The starting design is a 114-residue nanobody (VHH) directed at a DUF2283 domain-containing protein from the Bacteroidota/Chlorobiota group.

Target sequence, possibly one domain of the protein: MKFNYDKETDALYINFIDEPGVDSFEMAPDYIVDVDATGRVLGLEVLNVKKKFNFDSIIFNSLPVKDVQFVGQPI

Starting design: QVQLVESGGGLVQAGGSLRLSCAASGSSGSISDAGWYRQAPGKQRELVAAITTSGTLYYADSVKGRFTLSRDNAKNTVYLQMNSLKPEDTAVYYCNVKMGLRYWGQGTQVTVSS

Modelled complex:
Amino acid sequence: MKFNYDKETDALYINFIDEPGVDSFEMAPDYIVDVDATGRVLGLEVLNVKKKFNFDSIIFNSLPVKDVQFVGQPI
Amino acid sequence: QVQLVESGGGLVQAGGSLRLSCAASGSSGSISDAGWYRQAPGKQRELVAAITTSGTLYYADSVKGRFTLSRDNAKNTVYLQMNSLKPEDTAVYYCNVKMGLRYWGQGTQVTVSS
Repeated sequence: MKFNYDKETDALYINFIDEPGVDSFEMAPDYIVDVDATGRVLGLEVLNVKKKFNFDSIIFNSLPVKDVQFVGQPI
Repeated sequence: QVQLVESGGGLVQAGGSLRLSCAASGSSGSISDAGWYRQAPGKQRELVAAITTSGTLYYADSVKGRFTLSRDNAKNTVYLQMNSLKPEDTAVYYCNVKMGLRYWGQGTQVTVSS
């Protein structure tokens, strides 16, 4: 699972599945679902992120992750 | 509103080359992923080449080694370089890009004569 933040558009993309997409739809204001040809959800894009979320910390509770990597420049 | 402008299609002899372009406009964002799809008469639309948000490249087996997908992020443009074209490559080619929402081009005809 990858989190990608675009500072130019203030958008966060959460990628669940790394496959080519074919369609998208806004499931709620500022929340866009991306899907493949079979209707499988590939990811979620959130717009206007700085107004919605605090990025000072991320808390994982019981998340079965084996490794966490920070790539690129720190904020 | 994002708008896609496709170009570079046309008629070419077998063994020839074409370069398709898909330029996105109307947004301050960048293309996050993109791909090219094609549909021949009487067939379903098929993936030709794509680059995912993670940067993973996909090519259909029928085009590997002949087609190259690339992009110019400064121009918000995606390209498909098509070399060693065959009559079987004849189709309408569509670009698909993600810039927040996902958008389809109107399609460009590629016709490869024997």

Numbering is sequential along each chain and follows no antibody scheme. All structures and changes in binding are computational predictions, unconfirmed by measurement.

The binder's CDR2 sits against the target's loop from Asp18 to Gly21 and also reaches Lys2 and Tyr13. CDR3 lies across target strands bearing Asp23, Ser24, Ile32, Asp34 and Glu45. From the framework, Tyr37, Leu47 and Trp104 meet the target's Pro20, Gly21 and Val22. Each new design is made from, and compared with, the best so far, called the working design.

## Design 1: R102T

It seems that R102T, placed in the working design, is strongly unfavorable to predicted binding. Arg102 in CDR3 forms a salt bridge with the target's Asp34, hydrogen-bonds to the Gly21 backbone and lies along Gly21, Val22 and Asp23, while its own backbone bonds to Ser24. The variant has no reliable pose, probably because threonine lacks both the reach and the charge.

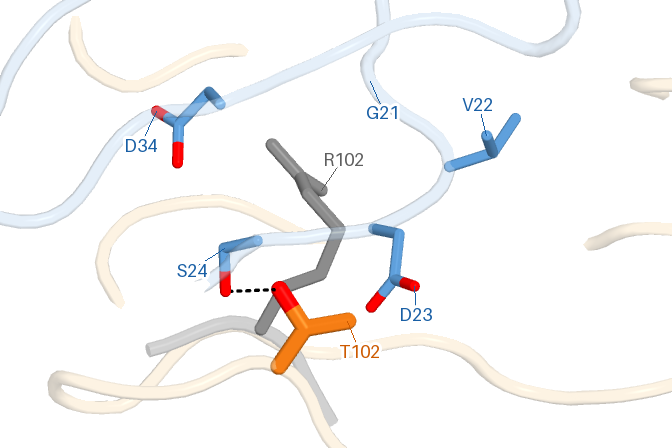
R102T beside target Gly21 to Ser24 and Asp34, with the old side chain gray, the new one orange and target residues blue. Only one of the repeated predictions is pictured each time, with dashes for its possible hydrogen bonds; the discussion ignores those that don't recur across predictions.

## Design 2: S28R, T53R, S54N, R102E

Introduced together, S28R, T53R, S54N and R102E produce a large predicted loss in binding, with no dependable pose. Originally, Ser28 in CDR1 grazes the target's Thr9, while in CDR2 Thr53 rests on Tyr13 and Ser54 hydrogen-bonds to Lys2 and Asp18. Glu102 would put a negative charge near the target's Asp34, a plausible cause that cannot be separated from the other substitutions.

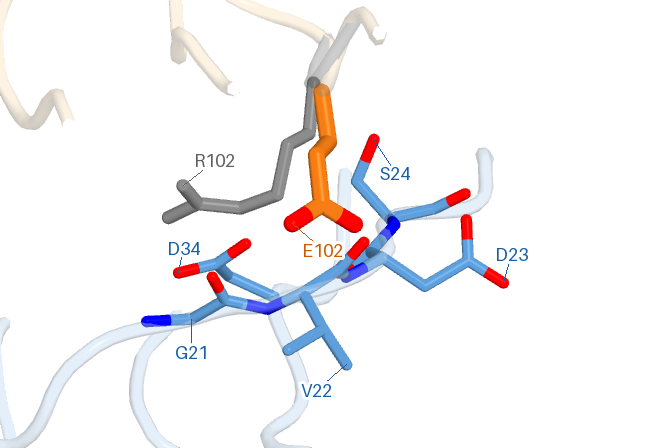
R102E laid onto the earlier pose, with target Gly21 to Ser24 and Asp34.

## Design 3: G29T

Predicted binding after G29T remains comparable. Gly29 in CDR1 only brushes the target's Thr9, and threonine makes no persistent contact, so there seems little to lose here. The working design stays unchanged.

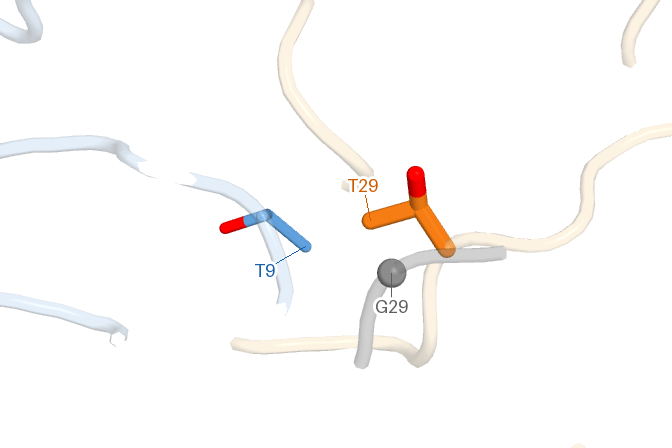
G29T near target Thr9.

## Design 4: T52S

The computed binding outlook for T52S is strongly negative. Thr52 in CDR2 hydrogen-bonds to the target's Asp18 and nestles against Asp18, Glu19 and Pro20. Serine keeps the hydroxyl, yet the variant cannot be placed with confidence. Threonine's methyl group may fill space against the loop or hold the hydroxyl in position.

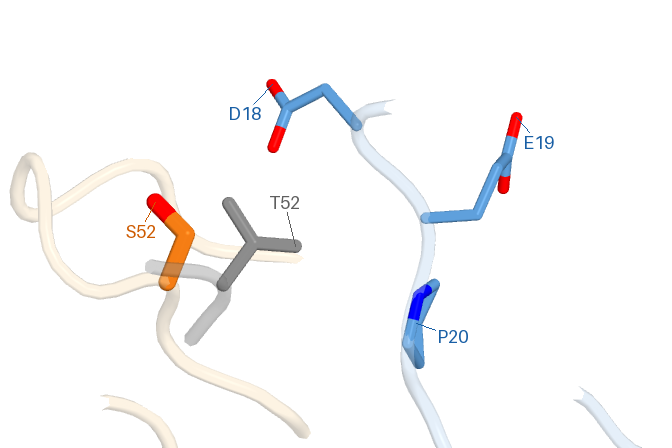
T52S laid onto the earlier pose, with target Asp18, Glu19 and Pro20.

## Design 5: S30T

S30T has essentially no effect on predicted binding. Ser30 in CDR1 just reaches the target's Asp6, and threonine finds no lasting partner. The extra methyl group apparently lies outside the interface, and it is not kept.

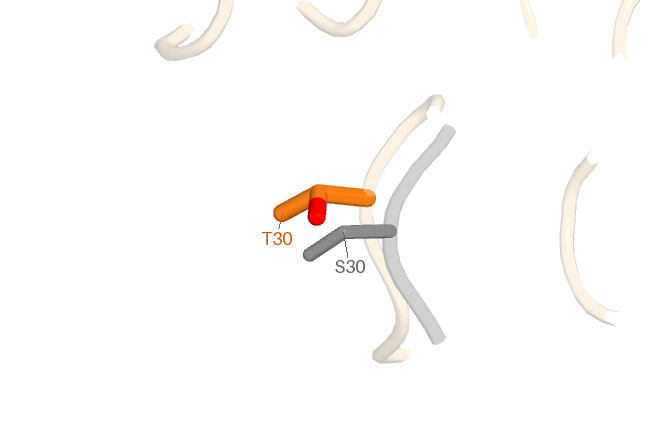
S30T, with no target residue close enough to be drawn.

## Design 6: S28N, S30N, N96D, L101F

The combination of S28N, S30N, N96D and L101F appears highly unfavorable to modelled binding and leaves the pose uncertain. The two CDR1 serines only skim the target's Thr9 and Asp6. In CDR3, Asn96 hydrogen-bonds to the target's Val22 backbone and Leu101 leans on Ile32. Aspartate cannot donate a hydrogen bond as asparagine does, and phenylalanine is bulkier than leucine, but neither effect is isolated.

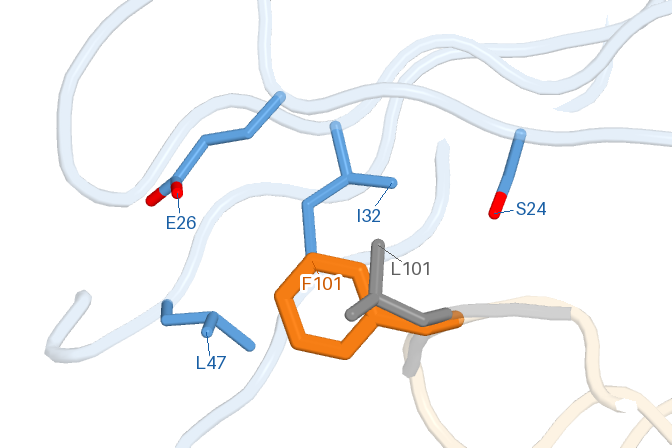
L101F laid onto the earlier pose, with target Ser24, Glu26, Ile32 and Leu47.

## Design 7: T56S, R102S

In the working design, T56S and R102S produce a steep drop in predicted binding. No trustworthy pose emerges. Serine could in principle preserve the hydrogen bond from Thr56 in CDR2 to the target's Asp18, but it cannot replace the salt bridge from Arg102 to Asp34. Given design 1, losing arginine may be explanation enough.

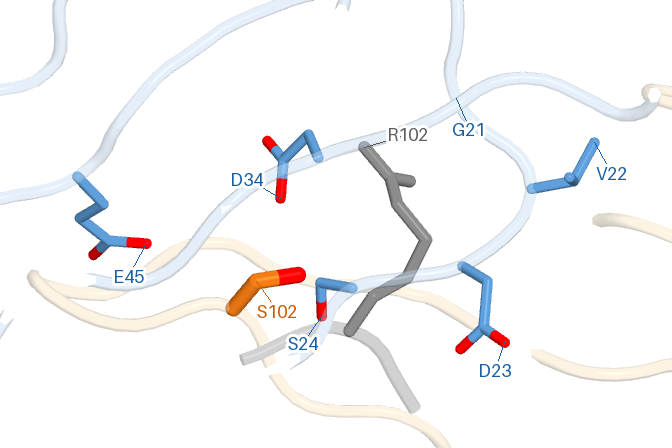
R102S with target Gly21 to Ser24, Asp34 and Glu45.

## Design 8: Y58E, L101I

With Y58E and L101I, modelled binding deteriorates. Tyr58 in CDR2 hydrogen-bonds to the target's Asp18 backbone and covers Pro20. Glutamate still touches Pro20, but loses that bond and brings a negative charge close to the target's Glu19. Ile101 meets the target's Ile32 as leucine does, so repulsion and loss of the ring at 58 are the likelier causes, though the pair is only assessed together.

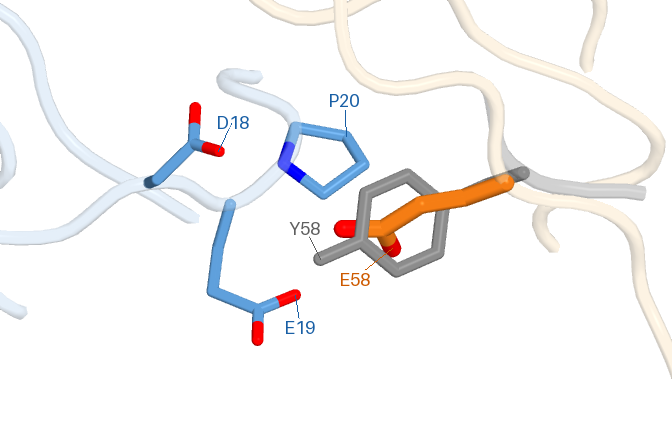
Y58E beside target Asp18, Glu19 and Pro20.

## Design 9: Y58F, N96Y

For Y58F with N96Y, the predicted binding outlook is very poor, and the pose is unresolved. Phe58 retains the ring that sits on the target's Pro20 but lacks the hydroxyl that bonds to the Asp18 backbone. Tyr96 puts a large ring where a small amide bonds to the target's Val22 backbone. Crowding is possible, but this design cannot apportion the loss.

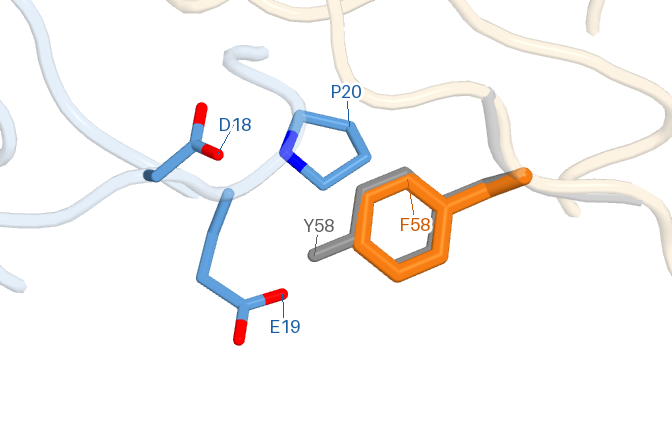
Y58F laid onto the earlier pose, with target Asp18, Glu19 and Pro20.

## Design 10: D33K, A50G, Y58W, R102H

D33K, A50G, Y58W and R102H together sharply weaken predicted binding, yielding no credible pose. Lysine could relieve the like-charge pairing of Asp33 in CDR1 with the target's Asp34. However, Ala50 and Tyr58 in CDR2, which both touch the target's Pro20, become smaller and larger respectively. Histidine, short and mostly uncharged, is also a poor substitute for Arg102. Any benefit from Lys33 is hidden.

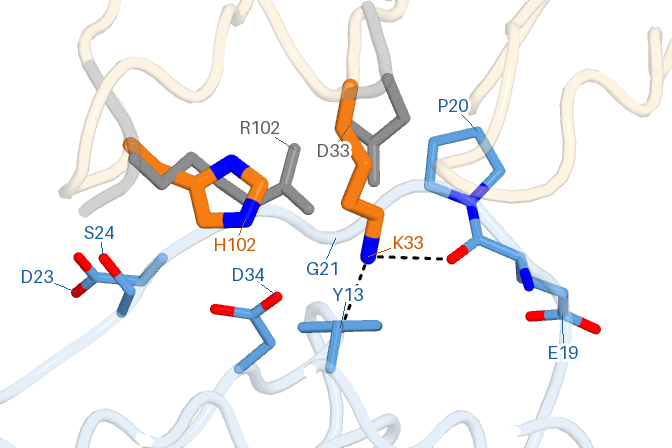
R102H and D33K with target Tyr13, Glu19 to Gly21, Asp23, Ser24 and Asp34.

## Design 11: T52K, S54N, T56E, L101P

The set T52K, S54N, T56E and L101P seems very unfavorable to computed binding. It removes the CDR2 hydroxyls at 52, 54 and 56 that hydrogen-bond to the target's Asp18, and places a carboxylate near that acid. Proline may also distort CDR3 where Leu101 meets the target's Ile32. With no reliable pose, these explanations remain conjecture.

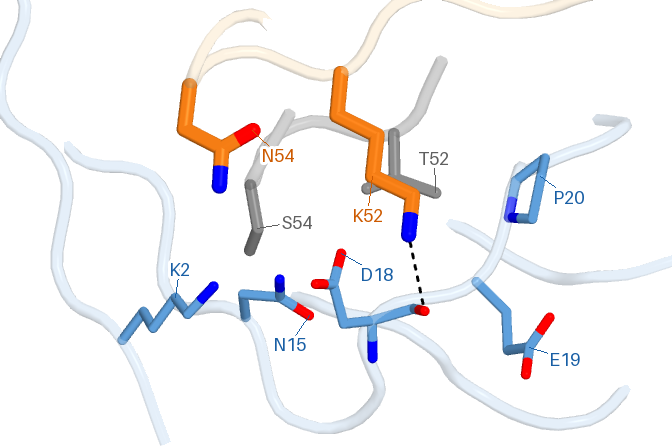
T52K and S54N with target Lys2, Asn15, Asp18, Glu19 and Pro20.

## Design 12: N96E

Introduced alone, N96E produces a predicted loss in binding. The hydrogen bond from Asn96 to the target's Val22 backbone disappears, and glutamate merely grazes Gly21. This stretch of backbone appears to suit a neutral hydrogen-bond donor better than a carboxylate.

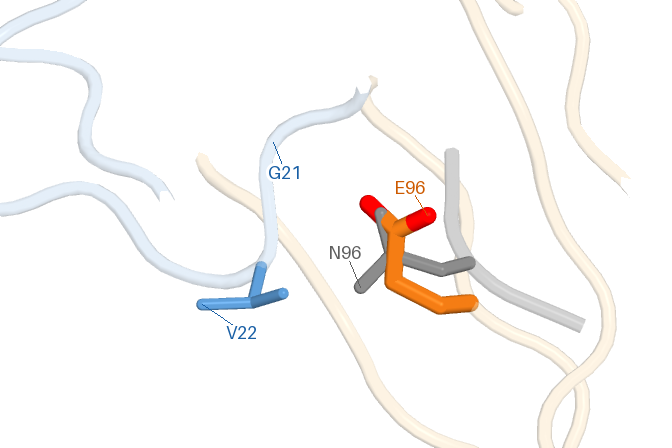
N96E beside target Gly21 and Val22.

## Design 13: S54G, N96Q

After S54G and N96Q, expected binding stays about level. Gly54 gives up serine's contacts with the target's Lys2, but bonds to Asp18 through its own backbone. Gln96 hydrogen-bonds to the target backbone at both Gly21 and Val22. Glutamine is about as long as glutamate, which suggests that chemistry matters more than length in design 12, although the two substitutions here could offset each other. Neither is retained.

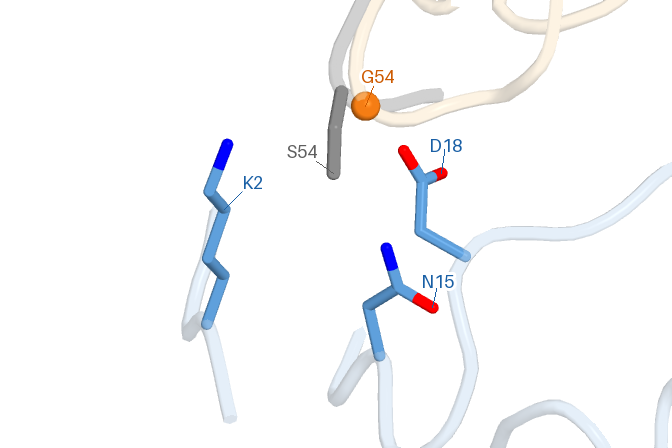
S54G with target Lys2, Asn15 and Asp18.

## Design 14: R102N

The modelled binding outlook for R102N is strongly negative, with no convincing pose. Asparagine can donate hydrogen bonds, but it is neutral and probably too short to lie along the target's Gly21 to Asp23 and reach Asp34. As with threonine, polarity alone does not seem to replace arginine.

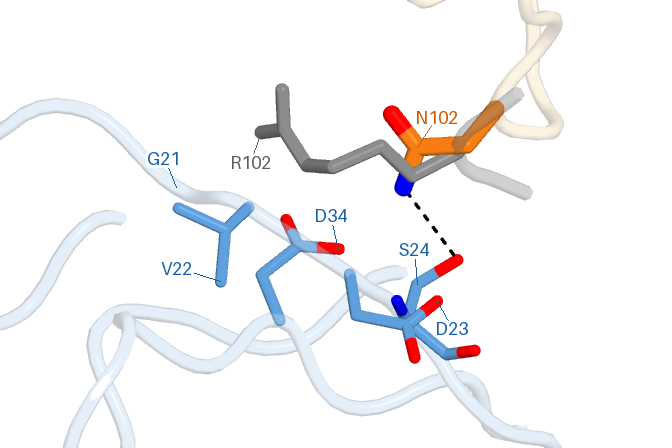
R102N with target Gly21 to Ser24 and Asp34.

## Design 15: K98R

K98R improves predicted binding. Like lysine, arginine at this CDR3 position rests against the target's Tyr13 and Asp34 and forms a salt bridge with Glu45. Its broad, flat guanidinium group may fit this aromatic and acidic patch better. That is an inference, since the partners are unchanged and the binder's Arg102 even loses its bond to the target's Gly21 backbone. This becomes the working design.

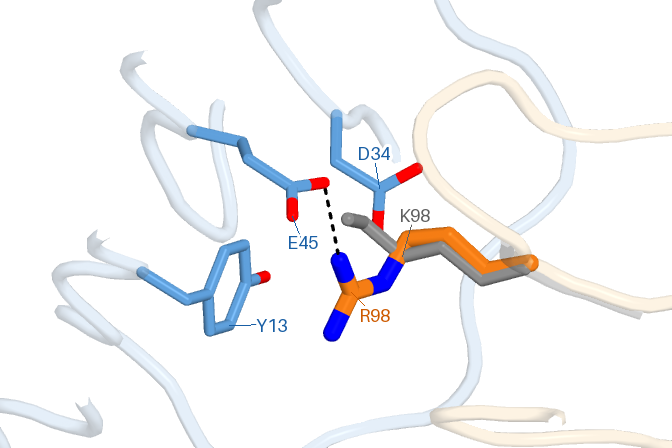
K98R among target Tyr13, Asp34 and Glu45.

## Design 16: R98G

Placed in the new working design, R98G appears severely unfavorable to predicted binding, and no pose is well supported. Glycine removes both the salt bridge to the target's Glu45 and the packing against Tyr13 and Asp34, and may loosen CDR3. A long, positive side chain seems important here, so Arg98 stays.

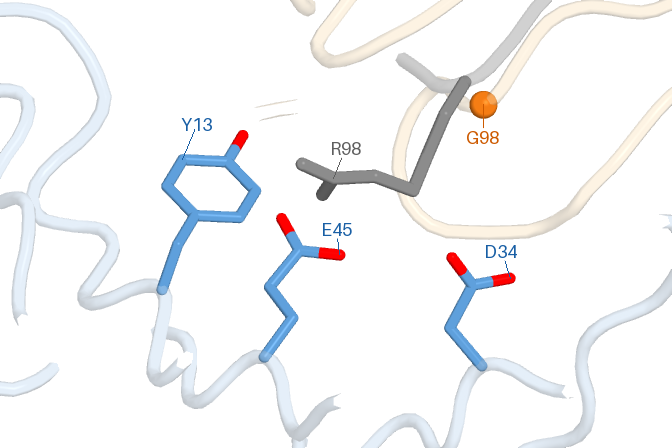
R98G with target Tyr13, Asp34 and Glu45.

## Design 17: D33E, Y58F, G100Q, L101R

Introduced together, D33E, Y58F, G100Q and L101R produce a predicted gain in binding. In CDR3, Gly100 only skims the target's Ile32 and Glu45, whereas glutamine packs against Glu45 and Leu47. Arg101 keeps leucine's contact with the target's Ile32 and adds a salt bridge to Glu26. The binder's Arg102 regains its bond to the Gly21 backbone and now also presses on Ser24 and Asp34.

Phe58 loses the hydrogen bond to the target's Asp18 backbone but still covers Glu19 and Pro20. The hydroxyl thus seems dispensable, which points toward N96Y as the problem in design 9. Glu33 remains near the like-charged target Asp34. The new CDR3 contacts are a plausible source of the gain, but no substitution is isolated. All four enter the working design.

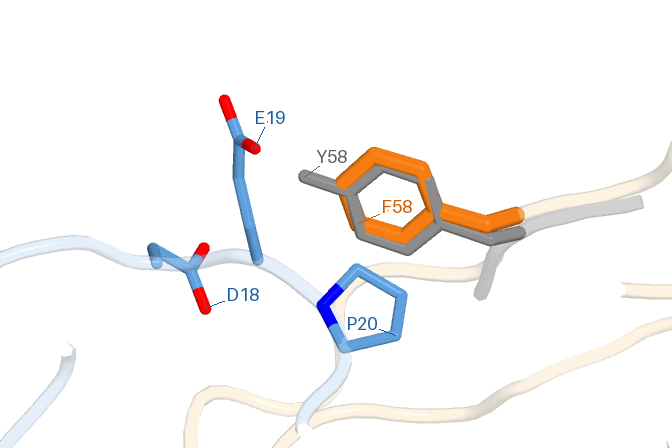
Y58F beside target Asp18, Glu19 and Pro20.

## Design 18: S54A

Computed binding after S54A remains comparable. In the current working design, Ser54 hydrogen-bonds to the target's Lys2 and packs against it, and alanine keeps only the packing. In line with design 13, this hydroxyl appears to contribute little. The substitution is not carried forward.

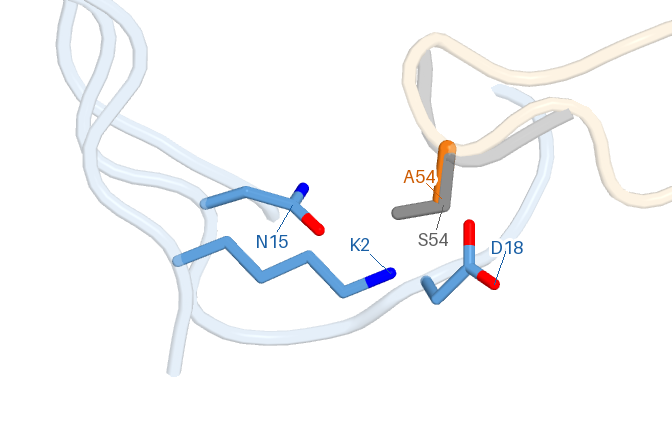
S54A with target Lys2, Asn15 and Asp18.

## Design 19: G29V, T53S

For G29V with T53S, the predicted binding outlook is positive. Val29 lightly touches the target's Thr9, where glycine now has no stable contact. Ser53 brushes the target's Tyr13, just as threonine does in the working design. Elsewhere, the binder's Leu47 regains its packing on the target's Pro20. These small changes do not clearly explain the gain or show which substitution supplies it. Both are kept.

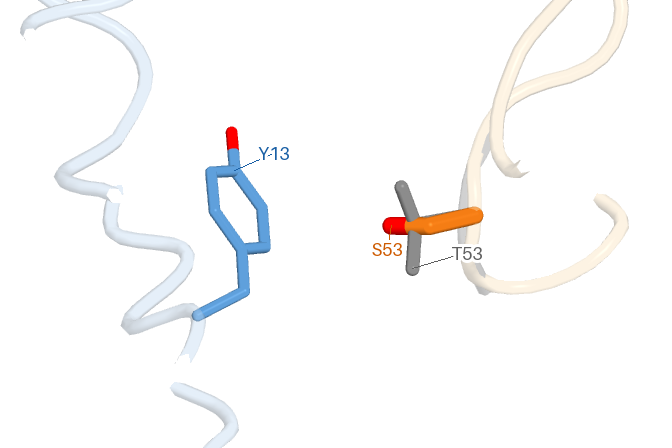
T53S near target Tyr13.

## The final design and what the target favors

Design 19 is the best overall, carrying G29V, D33E, T53S, Y58F, K98R, G100Q and L101R. It is predicted to bind far better than the starting design, with a confidently modelled interface in which Gln100 also hydrogen-bonds to the target's Thr9.

Final sequence: QVQLVESGGGLVQAGGSLRLSCAASGSSVSISEAGWYRQAPGKQRELVAAITSSGTLFYADSVKGRFTLSRDNAKNTVYLQMNSLKPEDTAVYYCNVRMQRRYWGQGTQVTVSS

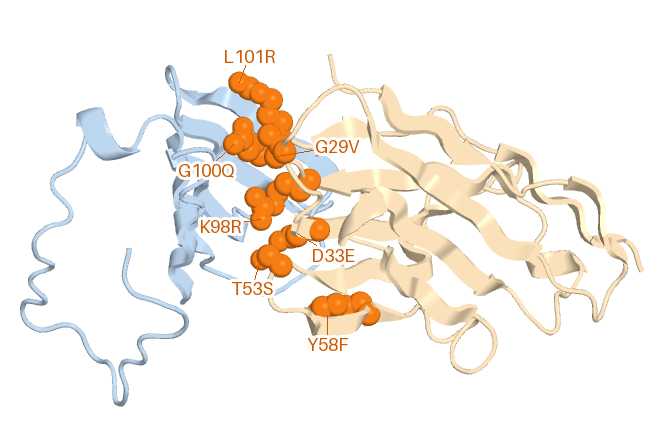
The final complex, with the target pale blue, the binder pale orange and side chains that differ from the start as orange spheres.

The predictions favor long, positive CDR3 side chains against the target's acidic strands. Arg102 pairs with Asp34, and every design that replaces it fares far worse. Arg98, preferred over lysine, meets Glu45 and Tyr13. Arg101, reaching Glu26, and Gln100, against Glu45 and Leu47, are supported only as part of a group.

Along the target's Asp18 to Val22, the predictions favor close packing and neutral hydrogen-bond donors: threonine at binder position 52, an aromatic ring at 58 and a small amide at 96. Tyr37, Leu47, Ala50, Thr56 and Trp104 of the binder also hold this stretch, but are never varied alone. Binder positions 29, 30 and 54 tolerate the modest single changes tried.

The models argue against shortening the side chains at 98 and 102, trimming Thr52 to serine, or placing an acid at 96 and probably at 58. Whether removing the remaining like-charge pairing of binder Glu33 with target Asp34 would help is unresolved.